Student: The target is peptide methionine sulfoxide reductase MsrA: MIIGGIIFTDVTMELFEKLRNEGYEVTTFAAGSFWIAEAIFRRVQGVVATAVGYMGGELEYPTYEEVSVGDTGHVEVVQIVYDPKVVPYGKLLELFWELHNPTAPDEKGEKVPGQYGSVIFYHNEDQKSLAILSKKEIESSGKFRKDIITEIRPATRFFRAKEYHQQYFEKTASGGHIIK

The starting minibinder is: PPLPEPRRSRIPDVERLLHTRSPAEVMQIVYETDDSALAQSLAFGLFFLAEGFTVDEIIRMLRGE

All structures and binding effects here are computational predictions, not experimental measurements.

What happens with binder substitutions F47->W and R60->Y?

Tutor: They are expected to reduce affinity. The larger W47 keeps the target's I40 and L95 but trades R43 for V44, while Y60 settles against target I178. Binder Y31 and E65 each lose a hydrogen bond. Neither substitution can be blamed alone, and the starting design remains the template, the best so far.

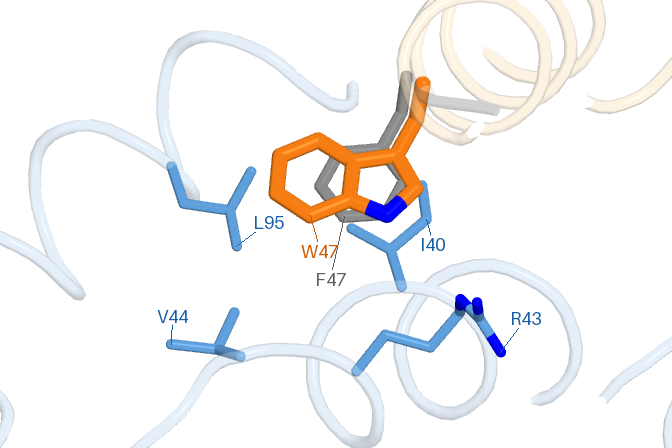
F47->W beside target I40, R43, V44 and L95, with the old side chain gray, the new one orange and target residues blue. Throughout, dashed lines are the polar contacts of just the one model drawn; the text goes by what most predictions agree on, which may be fewer bonds.

Student: What about F48->M with F53->V?

Tutor: Expected affinity drops sharply. Both rings lie against target R43, with F48 also reaching A39 and F53 reaching I178. M48 keeps only R43, and the short V53 has no lasting contact, suggesting that this patch needs broad nonpolar side chains.

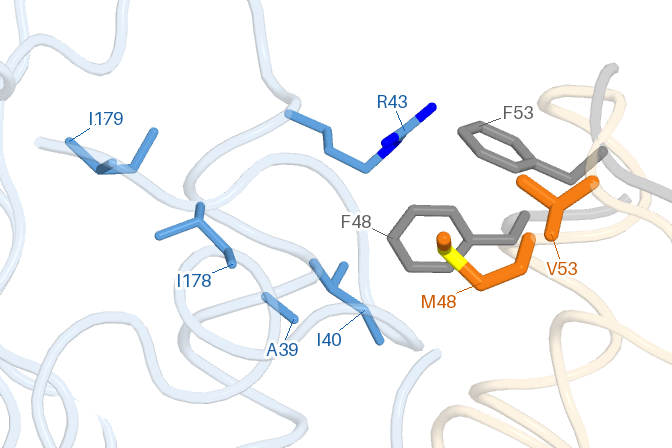
F48->M and F53->V near target A39, R43 and I178.

Student: And A39->V with E51->D?

Tutor: This candidate is expected to reduce affinity greatly. D51 retains the salt bridge to target R43. V39 presses against target H100 and N101, while the binder backbone at V30 and Y31 loses its hydrogen bonds to N101, perhaps through crowding.

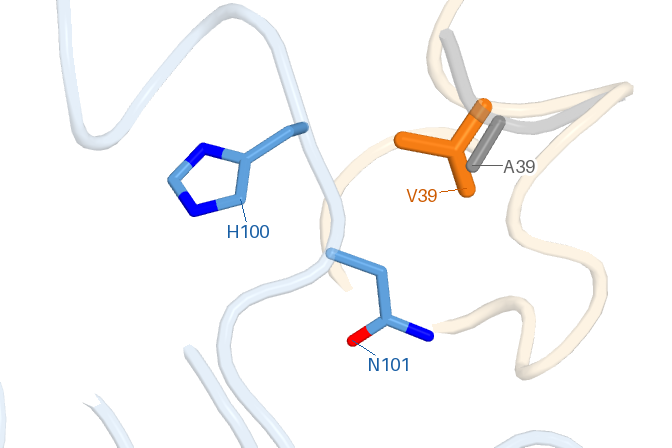
A39->V beside target H100 and N101.

Student: How does F47->Y fare alone?

Tutor: It is expected to reduce affinity. The ring still meets target I40, R43 and L95, so its contacts offer little explanation. The added hydroxyl may be poorly suited to these largely nonpolar surroundings.

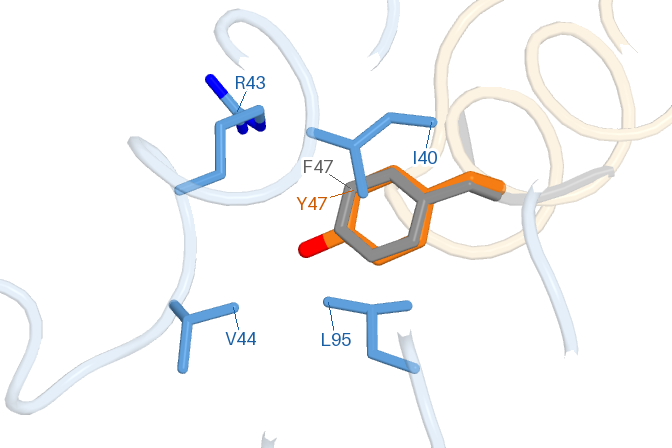
F47->Y among target I40, R43, V44 and L95.

Student: What do P4->Y and Q40->Y do?

Tutor: A large reduction in affinity is expected, and the candidate cannot be placed reliably. In the template, binder P4 only grazes the target, whereas Q40 hydrogen-bonds to the backbone of target A31 and S33. A bulky ring may not fit there, though the pair leaves that unproven.

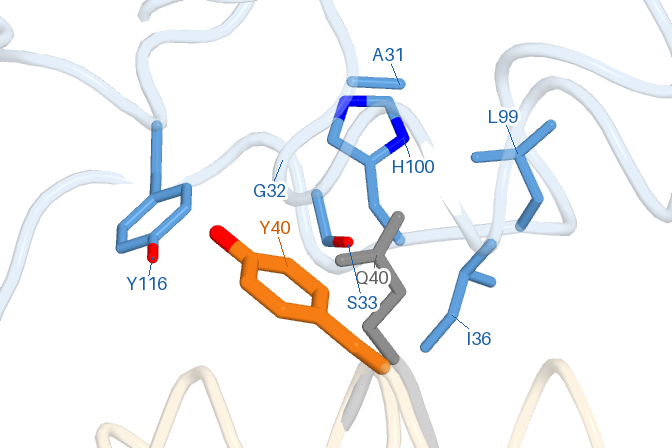
Q40->Y laid onto the template's pose, near target A31, G32, S33 and I36.

Student: And E57->M?

Tutor: Predicted affinity falls. E57 rests against target I178, whereas M57 merely brushes target H177. Here the more hydrophobic side chain apparently packs less well.

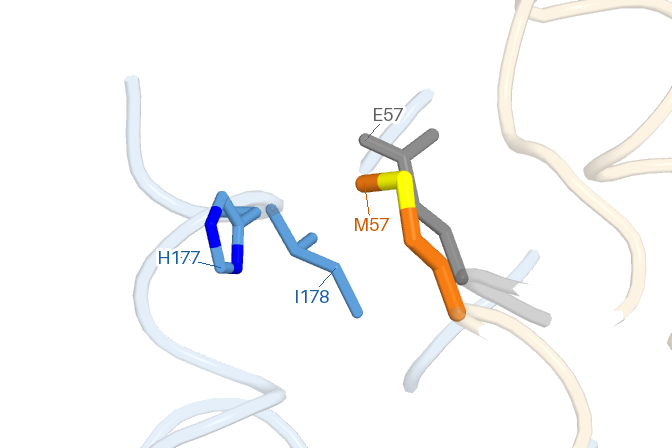
E57->M near target H177 and I178.

Student: What comes of F44->K with R60->T?

Tutor: The pair is expected to reduce affinity severely, leaving no dependable binding arrangement. Binder R60 has little contact to lose, but F44 lies against target I36 and F169. Putting a charge on that nonpolar patch is the likelier problem.

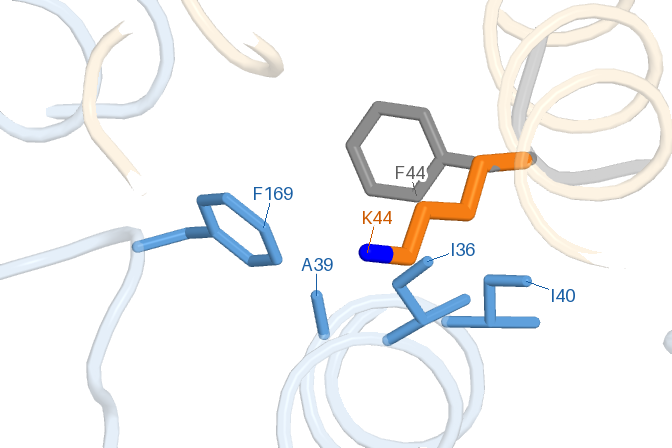
F44->K laid onto the template's pose, among target I36, A39, I40 and F169.

Student: How about E32->M and A43->P?

Tutor: Lower affinity is expected. M32 gains contact with target R145, and P43 meets target L99 as alanine does. Proline lacks the backbone NH that helices use for hydrogen bonding, so it may strain the binder's third helix.

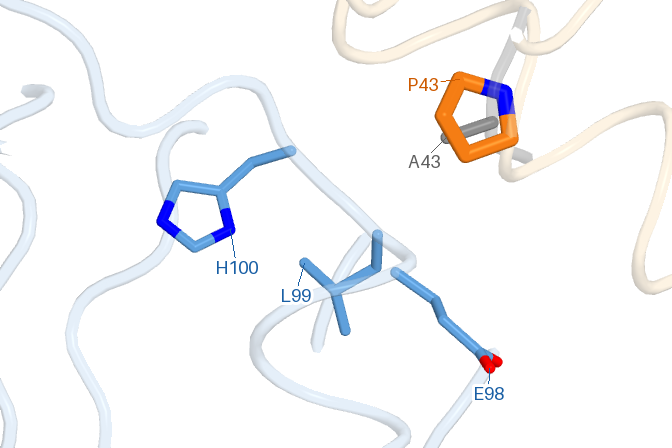
A43->P beside target E98, L99 and H100.

Student: What does M27->R do?

Tutor: It is expected to enhance affinity and is carried into the template. In the second helix, M27 simply leans on target E98. Arginine keeps that contact and adds a salt bridge and a hydrogen bond to E98's backbone, which probably explains the gain. Binder Y31 loses its hydrogen bond to target W97, as in several poorer candidates, so that bond seems dispensable.

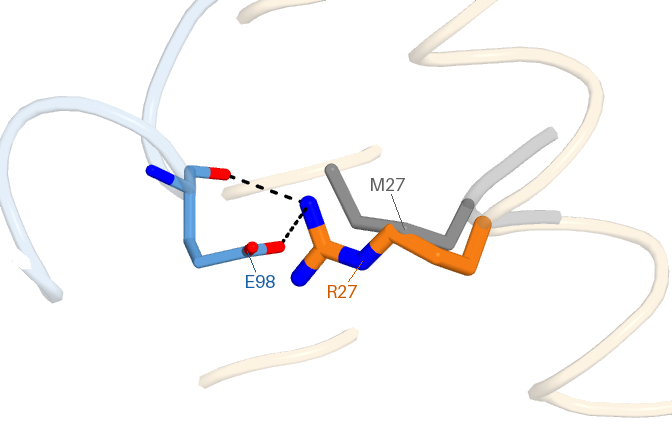
M27->R beside target E98.

Student: On that template, what about P4->M with A43->E?

Tutor: Affinity is expected to fall steeply. M4 finds no stable partner. E43 still touches target L99, but binder R27 and Y31 lose hydrogen bonds to target E98 and N101, respectively. A long, charged side chain may be too much for alanine's space.

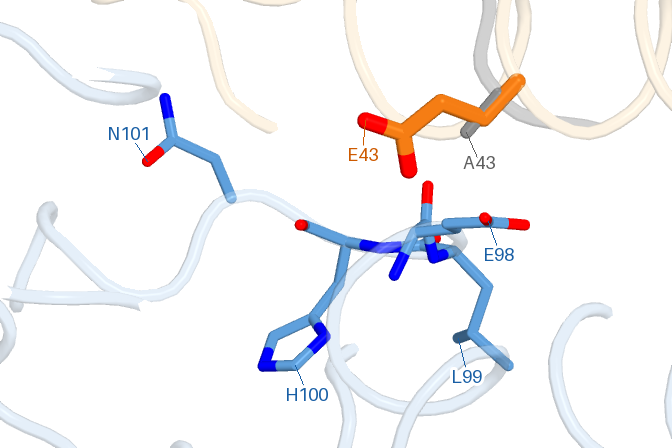
A43->E near target E98, L99, H100 and N101.

Student: And Y31->I?

Tutor: Expected affinity is about unchanged, so the template keeps Y31. Isoleucine gives up tyrosine's contacts with target E98 but preserves packing against K143 and F144 and the main-chain hydrogen bond to N101. The aromatic ring appears optional.

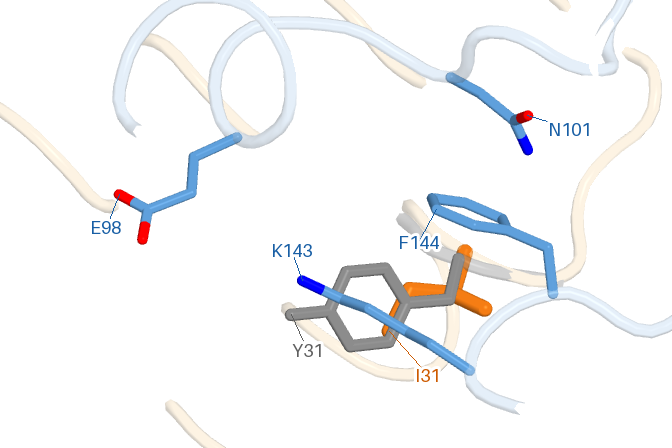
Y31->I among target E98, N101, K143 and F144.

Student: What follows from A39->E and Q40->M?

Tutor: They are expected to reduce affinity greatly. E39 gains a salt bridge to target K111 and a hydrogen bond to N101, but M40 cannot reproduce glutamine's bonds to the backbone of target A31 and S33, and the binder shifts. The new contacts seem not to compensate.

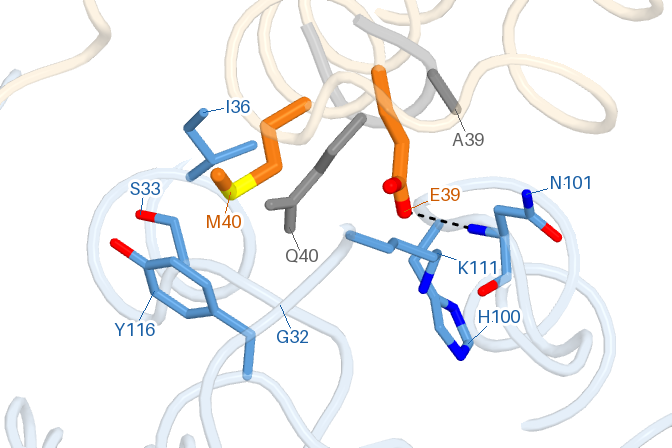
A39->E and Q40->M near target S33, I36, N101 and K111.

Student: And F44->H with F47->M?

Tutor: A major loss of affinity is predicted, with no trustworthy placement. The two phenylalanines cover target I36, I40, R43, L95 and F169. A more polar histidine and a flexible methionine probably match that mostly hydrophobic surface less well.

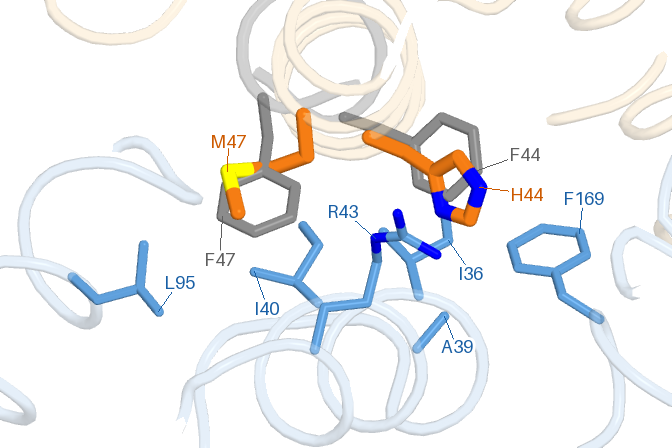
F44->H and F47->M among target I36, I40, R43, L95 and F169.

Student: What about E51->Y and E65->S?

Tutor: These are expected to reduce affinity sharply, and the binder's position becomes uncertain. Tyrosine cannot replace E51's salt bridge to target R43. E65 bonds to target S174 through its backbone, which serine also has, so losing the charge at 51 is the more plausible cause.

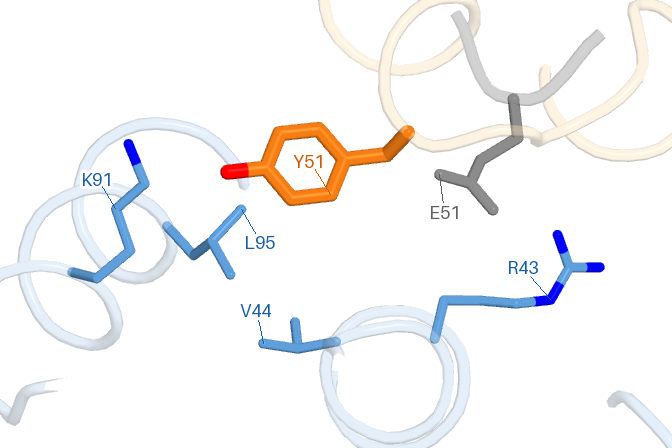
E51->Y near target R43, V44, K91 and L95.

Student: How do S36->H and Q40->N fare?

Tutor: Together they are expected to enhance affinity, and both enter the template. S36 has no consistent partner, whereas H36 reaches target A104 and Y116. The shorter amide of N40 keeps the backbone bonds to target A31 and S33 and adds one to L99. Either change could account for the gain.

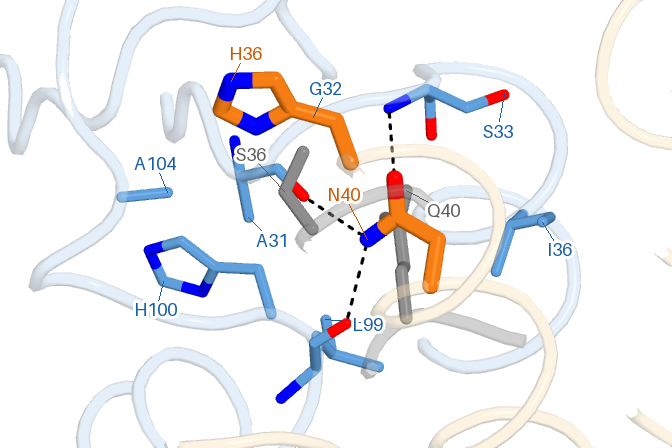
S36->H and Q40->N near target A31, S33, L99 and A104.

Student: And L3->F with R7->F?

Tutor: Predicted affinity rises, making this candidate the template. In the binder's opening loop, L3 touches target Y168 and R7 touches W35. Both new rings instead lie on target S33 and I36, with F3 also reaching W35 and F169, and F7 reaching Y116. They plausibly bury more of this aromatic-rich surface.

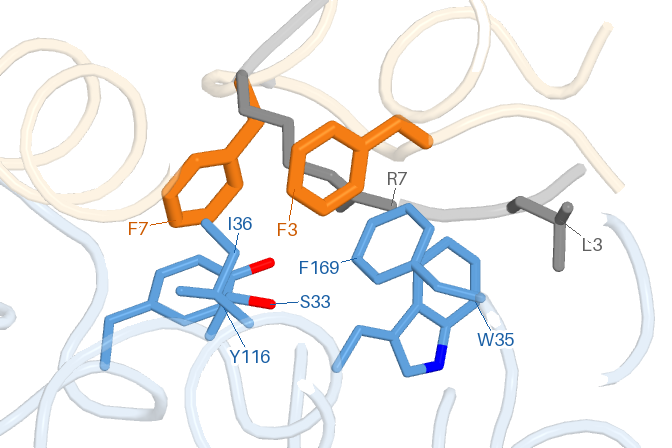
L3->F and R7->F near target S33, W35, I36, Y116 and F169, with the old binder laid onto the new pose.

Student: What does H36->R change?

Tutor: Little difference in affinity is expected, and H36 stays. In this template, histidine nestles against target N101, T103, P105 and V112 and bonds to T103's backbone. Arginine keeps only the bond, though a new salt bridge from binder E32 to target R145 may offset the loss.

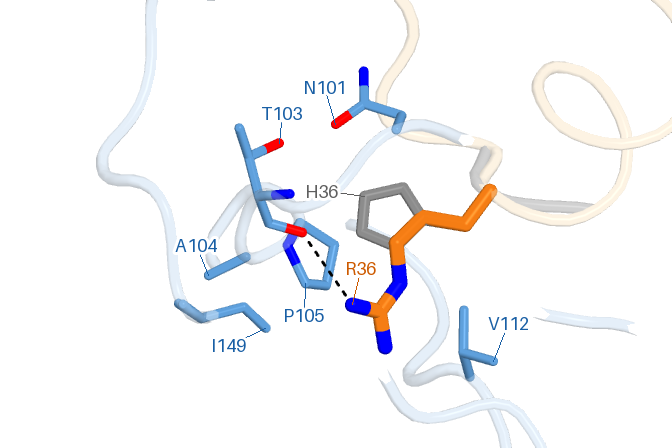
H36->R among target N101, T103, P105 and V112.

Student: And H36->F?

Tutor: It is expected to leave affinity much the same, so the template stands. Phenylalanine loses the bond to target T103 and lies against V112, P113 and Y116, apparently an even trade.

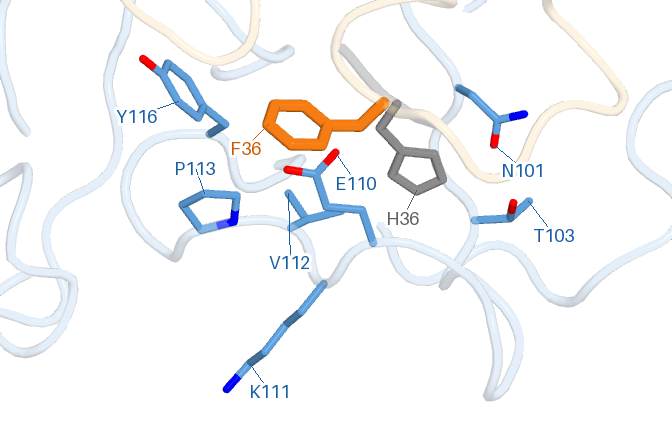
H36->F near target T103, V112, P113 and Y116.

Student: Which design is best overall?

Tutor: The one carrying L3->F, R7->F, M27->R, S36->H and Q40->N, which has a confidently modelled interface and is expected to enhance affinity greatly over the start.

Its sequence is: PPFPEPFRSRIPDVERLLHTRSPAEVRQIVYETDDHALANSLAFGLFFLAEGFTVDEIIRMLRGE

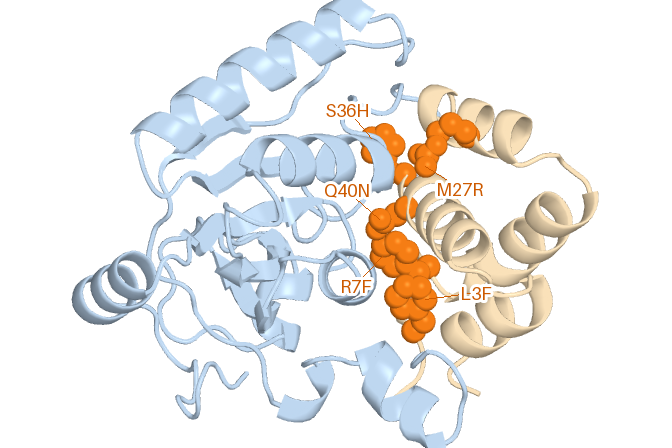
The final complex, with the target pale blue, the binder pale orange and side chains that differ from the start as orange spheres.

Student: What does this target want from a binder?

Tutor: The predictions favor a third helix with a small amide, N40, bonding to the target backbone, and phenylalanines at 44, 47 and 48 covering the surface around target I36, I40 and R43, helped by binder F53. They also favor complementary charges, with binder R27 facing target E98 and binder E51 facing target R43, and a pair of aromatic rings at binder positions 3 and 7.

Binder positions 31 and 36 are more forgiving: tyrosine or isoleucine serves at 31, and histidine, arginine or phenylalanine at 36. The predictions disfavor tyrosine at 47 and methionine at 57. Less directly, since these substitutions come in pairs, they argue against replacing the small alanines at 39 and 43, removing the amide at 40, putting polar groups at 44, or giving up the rings at 48 and 53.